The target is a bacterial adenylate kinase.

Target sequence: MAGRAIVVVLGKQGAGKGTQCDRLSENLGIPHVSTGDILRAAVRERTPLGLEVESVLAAGNLVSDDLVNRLVEERFVQTDALRGALLDGFPRTPGQAEALDTFLGEDGIKVVIDLEVSSELVIERLSSRRVCQECGAIYKDTDVAAISGTCERCGGDVIQRPDDFPDAIARRLDTYERDTAPLKEFYERRGLVVTVDGSRSPDEVTADLVEVLKSRDLT

Starting minibinder sequence: GEEKKKRIQERVRREVAEEQVRAARHIQEHVPEDEGDRQRWELLEFQFEIAQEVMDVYNERAEELSEEELEEKLEKLREHMENFADQMMQ

Computed backbone of the complex, before any changes:
Amino acid sequence: MAGRAIVVVLGKQGAGKGTQCDRLSENLGIPHVSTGDILRAAVRERTPLGLEVESVLAAGNLVSDDLVNRLVEERFVQTDALRGALLDGFPRTPGQAEALDTFLGEDGIKVVIDLEVSSELVIERLSSRRVCQECGAIYKDTDVAAISGTCERCGGDVIQRPDDFPDAIARRLDTYERDTAPLKEFYERRGLVVTVDGSRSPDEVTADLVEVLKSRDLT
Amino acid sequence: GEEKKKRIQERVRREVAEEQVRAARHIQEHVPEDEGDRQRWELLEFQFEIAQEVMDVYNERAEELSEEELEEKLEKLREHMENFADQMMQ
């Protein structure tokens, strides 16, 4: 058996990683496995691991790598992941990558895609969002409601949330680069990393990603 | 009703985001005192991301919860993230 098509997708917030993983998932017939989706499902379904996450957070504690690893491992034993998966948001550290390699054994990761966009483009994409404090309606900074500061739906204040300020975005991008560098090096030593230009149109990016996977016999 | 739940949801999401910015700014502006602090700071974004994912589930389940239950769950989460950020400042 040729083993599973297990693909890690890396990319800054705003690089289009989730959108591209969803498109690839549909094209290839393998699941998009994001840590967000795994966490949401476990909590929604009230699984033992999901209840543990809620309990840890309610107690004021950090969610450990071990707990996250168990959530990811639980996802990989499901039947829809038998042919492979597109991993989004995990691993984040060499330690998690080592744990994943140990879990997967001979069905290890086949390629790590680094979806590259400039920090400047990401800041531009993310900093334009405005939101109504009262009803949650989303606007762009160029919309009349955002310029006036008044929500068209409810009359509430339309603001830029602190996490959308350019300096907040820049800090998260710096943290991402700092945290991801050791992970990229880990996979580069193994010859697994392929960099893809994420600044192209979504359709062009998808075509590039499919070509990478085809060249590695993962389609 | 539904409008009150939406206001609670957006308020808590905003306040958690504010705590995330506070903690991230502190980390960028300071040097960790020991290896434990360094490890905690290096995974800061992940801890806030986890909290936001749990918050998203509570928001999706809002119709299954009373206004009081939803507010209690969201407020506990907000309090956790505020306390986490405060510890980063010490």
């Amino acid at each position: 058996m040729a083993g599973r098509a297990i693909v890690v997708v890396l990319g800054k917030q705003g690089a289009g990683k989730g959108t591209q993983c969803d498109r690839l998932s549909e094209n290839l017939g393998i699941p998009h496995v994001s840590t967000g989706d795994i966490l949401r499902a476990a909590v929604r379904e009230r699984t033992p691991l999901g209840l543990e996450v809620e309990s840890v957070l309610a107690a004021g504690n950090l969610v450990s790598d071990d707990l996250v690893n168990r959530l990811v491992e639980e996802r990989f034993v499901q039947t829809d992941a038998l042919r492979g998966a597109l991993l989004d948001g995990f691993p984040r550290t060499p330690g998690q990558a080592e744990a994943l390699d140990t879990f997967l054994g001979e069905d290890g990761i086949k390629v790590v895609i680094d979806l590259e966009v400039s920090s400047e483009l990401v800041i531009e994409r993310l900093s334009s969002r405005r939101v109504c404090q009262e009803c949650g309606a989303i606007y762009k900074d160029t919309d009349v409601a955002a310029i006036s500061g008044t929500c068209e739906r409810c009359g509430g204040d339309v603001i830029q949330r602190p996490d959308d300020f350019p300096d907040a975005i820049a800090r998260r991008l710096d943290t991402y680069e700092r945290d991801t560098a050791p992970l990229k090096e880990f996979y580069e030593r193994r010859g697994l990393v392929v960099t893809v230009d994420g600044s192209r149109s979504p359709d062009e990016v998808t075509a590039d990603l499919v070509e990478v996977l085809k060249s590695r016999d993962l389609t | 009703g539904e409008e009150k739940k939406k206001r609670i949801q957006e308020r808590v999401r905003r306040e958690v985001a504010e705590e995330q910015v506070r903690a991230a700014r502190h980390i960028q502006e300071h040097v960790p005192e020991d290896e434990g602090d360094r490890q905690r700071w290096e995974l800061l974004e992940f801890q806030f991301e986890i909290a936001q994912e749990v918050m998203d589930v509570y928001n999706e389940r809002a119709e299954e919860l009373s206004e009081e239950e939803l507010e209690e769950k969201l407020e506990k989460l907000r309090e956790h993230m505020e306390n986490f950020a405060d510890q980063m400042m010490q």

All the structures and outcomes that follow are computed predictions, and none has been measured in an experiment.

We begin by changing the binder's Q to Y at position 47, in helix 2. Predicted binding is greatly reduced. The glutamine rests against target L62 and hydrogen-bonds to the backbone of target V63, whereas with tyrosine the binder cannot be placed reliably. A bulky ring is probably a poor substitute for a slim amide so close to the target's main chain.

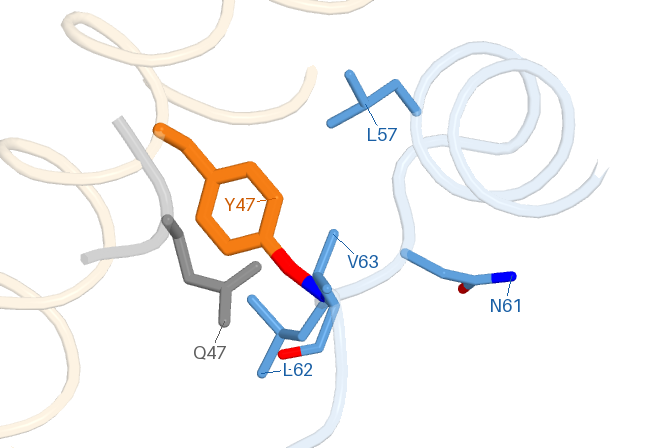
Q to Y at position 47, with the old side chain gray, the new one orange, and target L57, N61, L62 and V63 blue. These views use one predicted model apiece and draw its polar contacts as dashes; only those that persist from model to model count as bonds in the text.

Round two, again from the starting design, tries Q to E at position 47, and predicted binding is reduced. No dependable bound structure emerges. Glutamate has nearly glutamine's shape but is charged and cannot donate a hydrogen bond, which suggests that the amide itself matters.

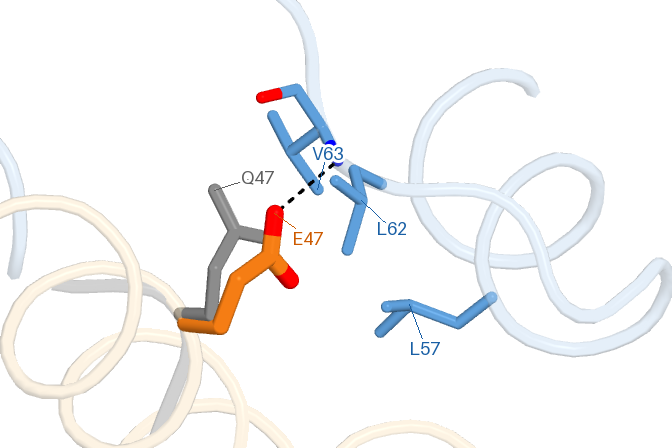
Q to E at position 47, beside target L57, L62 and V63.

Next comes E to N at position 53, also in helix 2. Predicted binding is greatly improved. Both side chains lie against target G36, L39 and R40, but the salt bridge to R40 becomes a hydrogen bond. Elsewhere, binder R14 gains a hydrogen bond to target Q133, and binder V21 loses touch with target A168. A short, neutral side chain may fit this partly nonpolar spot better than a longer, charged one. This becomes the best design so far.

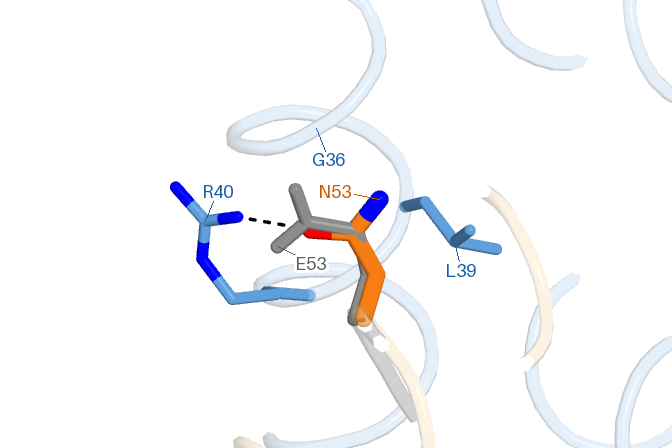
E to N at position 53, with target G36, L39 and R40.

On that design, round four makes L to F at position 77, in helix 3, which reduces predicted binding. The leucine only grazes target L57, and the phenylalanine finds no lasting partner. The binder shifts, separating its R7 from target E134 and its E10 from target Q133. Perhaps the larger ring disturbs how the helices sit. Leucine stays.

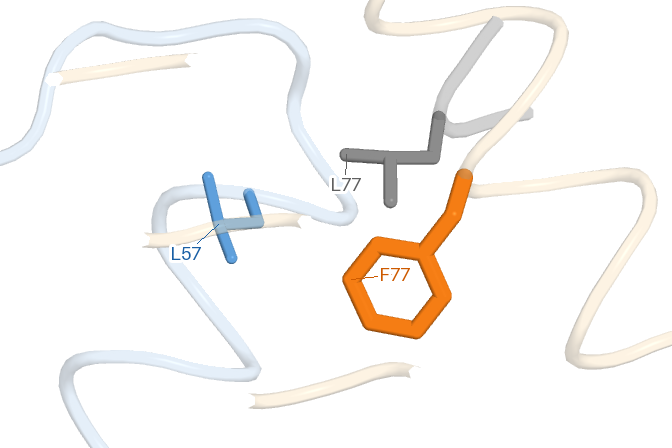
L to F at position 77, near target L57.

With N to Y at position 53, predicted binding is sharply reduced. Tyrosine keeps the asparagine's neighbours and adds target T35, but gives up the hydrogen bond to target R40. Binder D56 picks up a salt bridge to that arginine, while binder R14 and H80 lose target Q133 and L57, respectively. Touching more of the target evidently need not help, and the ring may simply be too large.

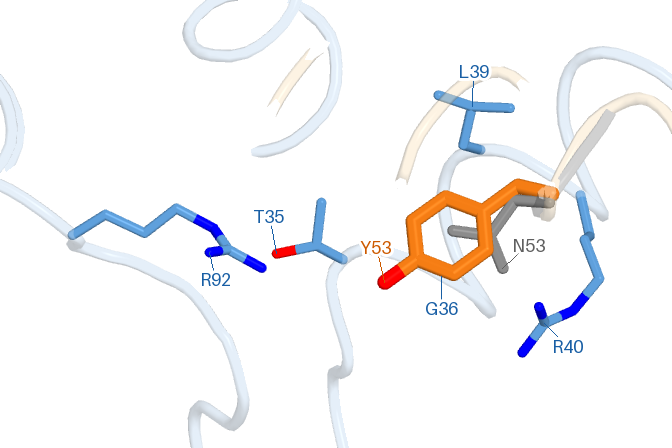
N to Y at position 53, among target T35, G36, L39, R40 and R92.

Round six repeats Q to Y at position 47, now with N53 in the binder. Again predicted binding is greatly reduced. The glutamine's hold on target L62 and V63 gives way to an uncertain placement, so the mutation at 53 does not appear to make tyrosine tolerable here.

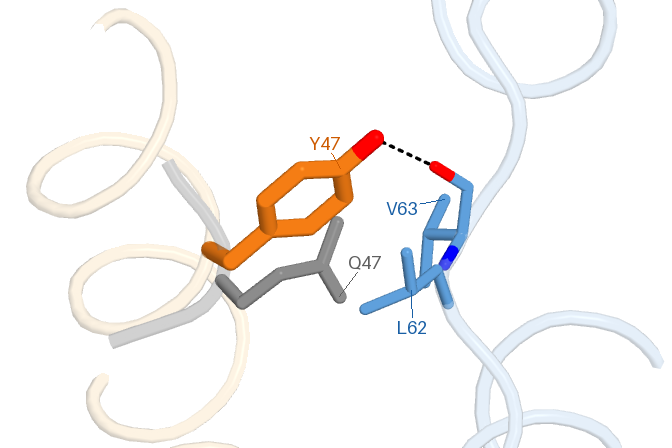
Q to Y at position 47, beside target L62 and V63.

Farther along helix 2, we change E to Y at position 60. Predicted binding is strongly reduced. The glutamate forms a salt bridge with target R44, and the tyrosine variant has no trustworthy bound arrangement. Losing the charge pair is a plausible cause.

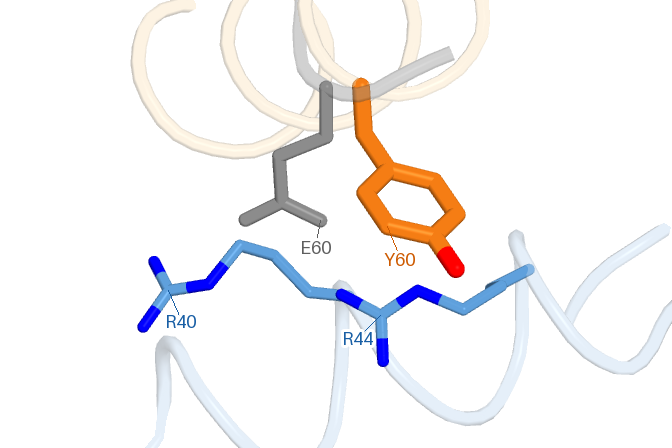
E to Y at position 60, with target R40 and R44.

Round eight tries E to W at position 60, and here too predicted binding is greatly reduced. Tryptophan offers no negative charge to target R44, and the binder's placement is again uncertain. Since both replacements are large aromatics, we cannot separate lost charge from added bulk. Glutamate stays.

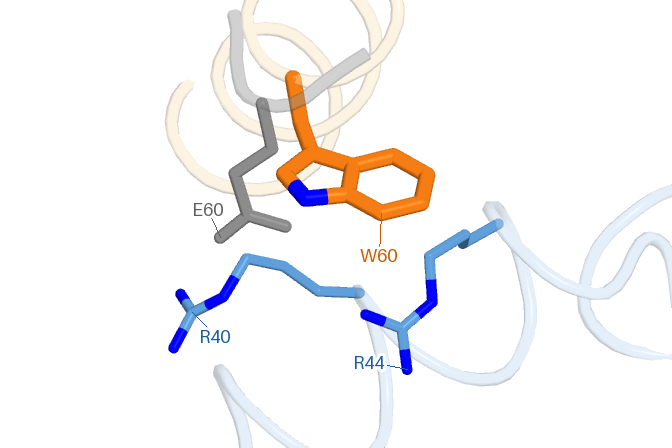
E to W at position 60, with target R40 and R44.

Now take E to D at position 45, in helix 2. Predicted binding is essentially unchanged. The glutamate brushes target R172 and T175, while the shorter aspartate forms a salt bridge with target R171. The contacts do not explain why that new pair brings no gain, and the mutation is not kept.

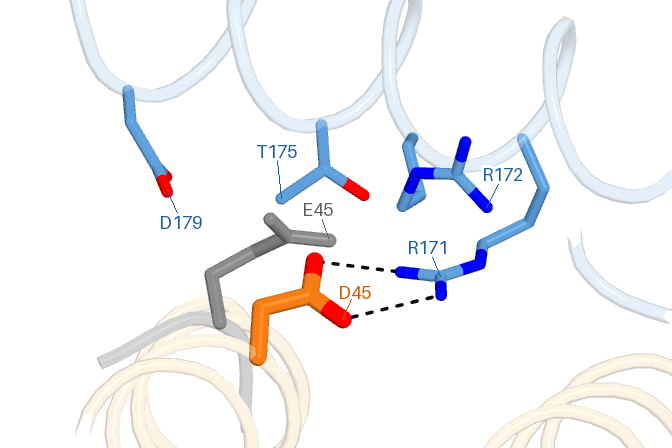
E to D at position 45, near target R171, R172, T175 and D179.

In round ten, N to Q at position 53 reduces predicted binding. Like asparagine, glutamine touches target G36, L39 and R40 and hydrogen-bonds to the arginine. However, binder I50 loses target L39 and binder R14 loses target Q133, although binder L77 gains contact with target L57. The same amide on a longer stalk fares worse, suggesting that length matters here. We keep asparagine.

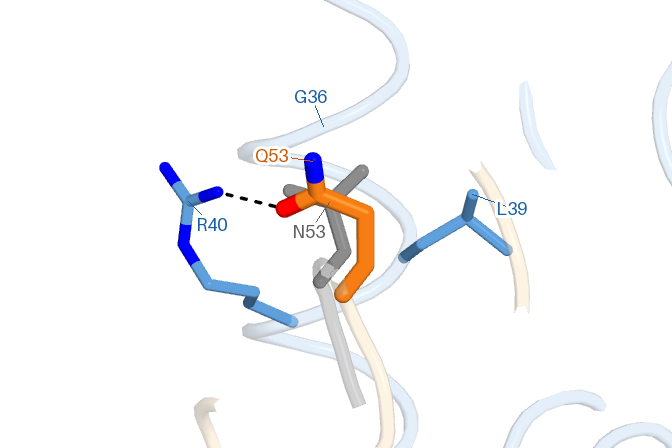
N to Q at position 53, with target G36, L39 and R40.

Over in helix 1, R to Y at position 7 leaves predicted binding about the same. The arginine's salt bridge with target E134 disappears, and tyrosine makes no consistent contact. Binder E10 and R13 also let go of target R161. These links seem to contribute little, and the best design so far stands.

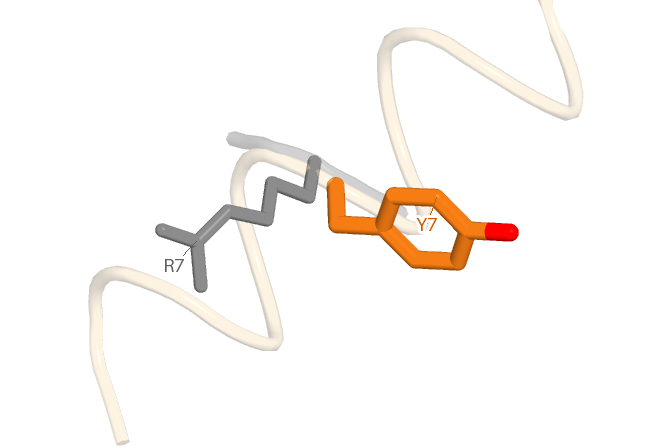
R to Y at position 7, with the old binder laid onto the new pose and no target residue close enough to draw.

Round twelve changes H to Y at position 80, in helix 3. Predicted binding is improved. Either ring sits against target L57, G60 and N61 and hydrogen-bonds to the N61 backbone. The differences lie elsewhere: binder I50 and L77 now meet target L57, and binder Q47 settles against target V63, while binder R7 and E10 lose their salt bridges. The larger ring may encourage closer packing across this hydrophobic patch. We carry Y80 forward alongside N53.

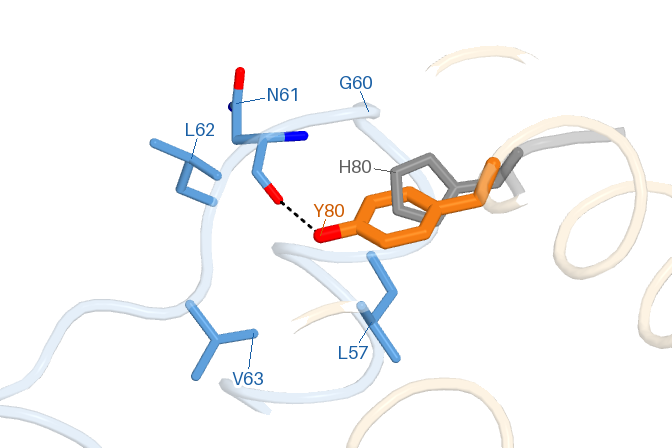
H to Y at position 80, with target L57, G60, N61, L62 and V63.

From there we try Q to I at position 47, and predicted binding is greatly reduced. Where glutamine touches target L62 and V63 and bonds to the latter's backbone, isoleucine holds on to nothing consistently. The binder moves, parting its F46 from target R92 and its R38 from target R178. Even with nonpolar neighbours, a branched hydrophobic side chain apparently cannot replace the amide.

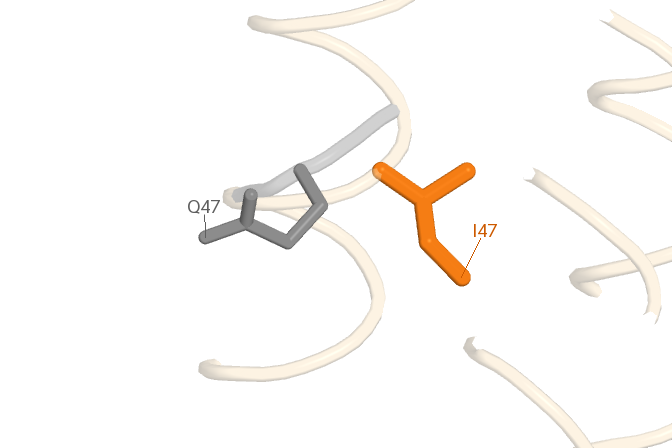
Q to I at position 47, with the old binder overlaid on the new pose and no target residue near enough to show.

Round fourteen revisits Q to E at position 47 on the best design so far. Predicted binding is sharply reduced. Glutamate still touches target L62 but loses target V63, hydrogen bond included. Binder Y80 also loses its bond to the backbone of target N61, and binder R61 leaves target R44. This fits the idea that the site needs a neutral hydrogen-bond donor of glutamine's shape.

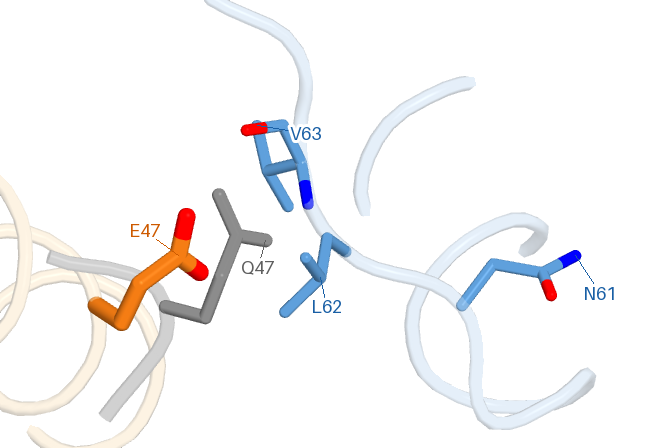
Q to E at position 47, beside target N61, L62 and V63.

With R to D at position 14, in helix 1, predicted binding is effectively unchanged. In the best design so far, the arginine only skims target Q133, and aspartate has no stable contact. Reversing the charge probably matters little at the fringe of the interface. The mutation is set aside.

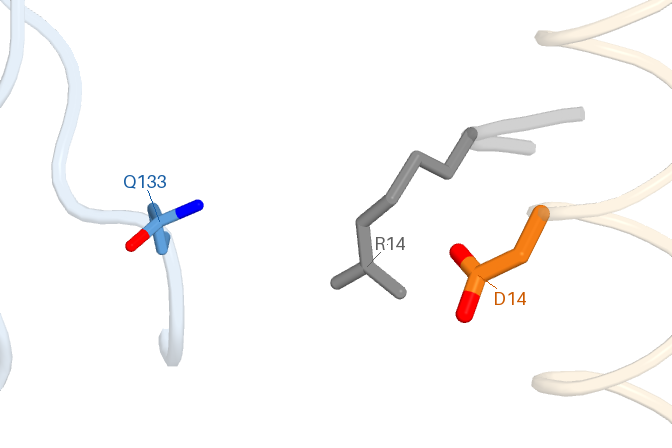
R to D at position 14, near target Q133.

Round sixteen makes E to Q at position 42, in helix 2, and predicted binding is improved. The glutamate lies against target D179, putting two negative charges close together. Glutamine keeps the contact without the charge, which likely relieves the repulsion. This mutation is kept.

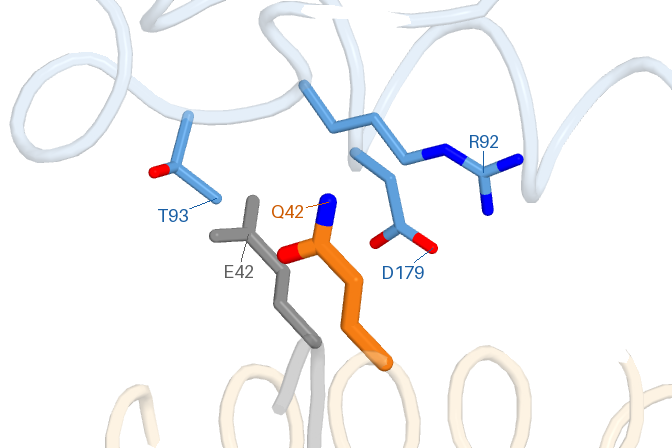
E to Q at position 42, with target R92, T93 and D179.

The best design overall therefore carries E to N at position 53, H to Y at position 80 and E to Q at position 42. Its predicted binding is greatly improved over the start, and its interface is modelled with confidence.

Final sequence: GEEKKKRIQERVRREVAEEQVRAARHIQEHVPEDEGDRQRWQLLEFQFEIAQNVMDVYNERAEELSEEELEEKLEKLREYMENFADQMMQ

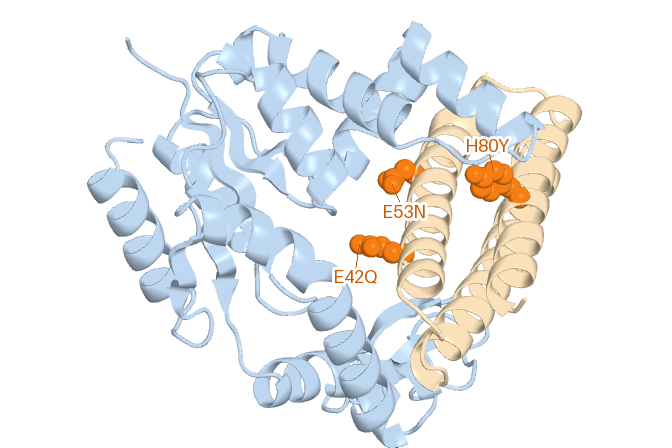
The whole final complex, with the target pale blue, the binder pale orange, and side chains that differ from the start as orange spheres.

So what does this target want from a binder? The predictions favor an interface carried by helix 2 and supported by helix 3. On the binder, they favor glutamine at 47 to bond with the backbone of target V63, a short neutral amide at 53 beside target R40, glutamate at 60 opposite target R44, and an uncharged amide at 42 next to target D179. They also favor tyrosine at 80, which joins the binder's nonpolar I50, V54 and L77 around target L57.

Binder positions 7 and 14 tolerate the mutations tried, and either acid serves at 45. The choices to avoid, according to these predictions, are tyrosine, glutamate or isoleucine at 47, longer side chains at 53, large aromatics at 60, phenylalanine at 77 and a negative charge at 42.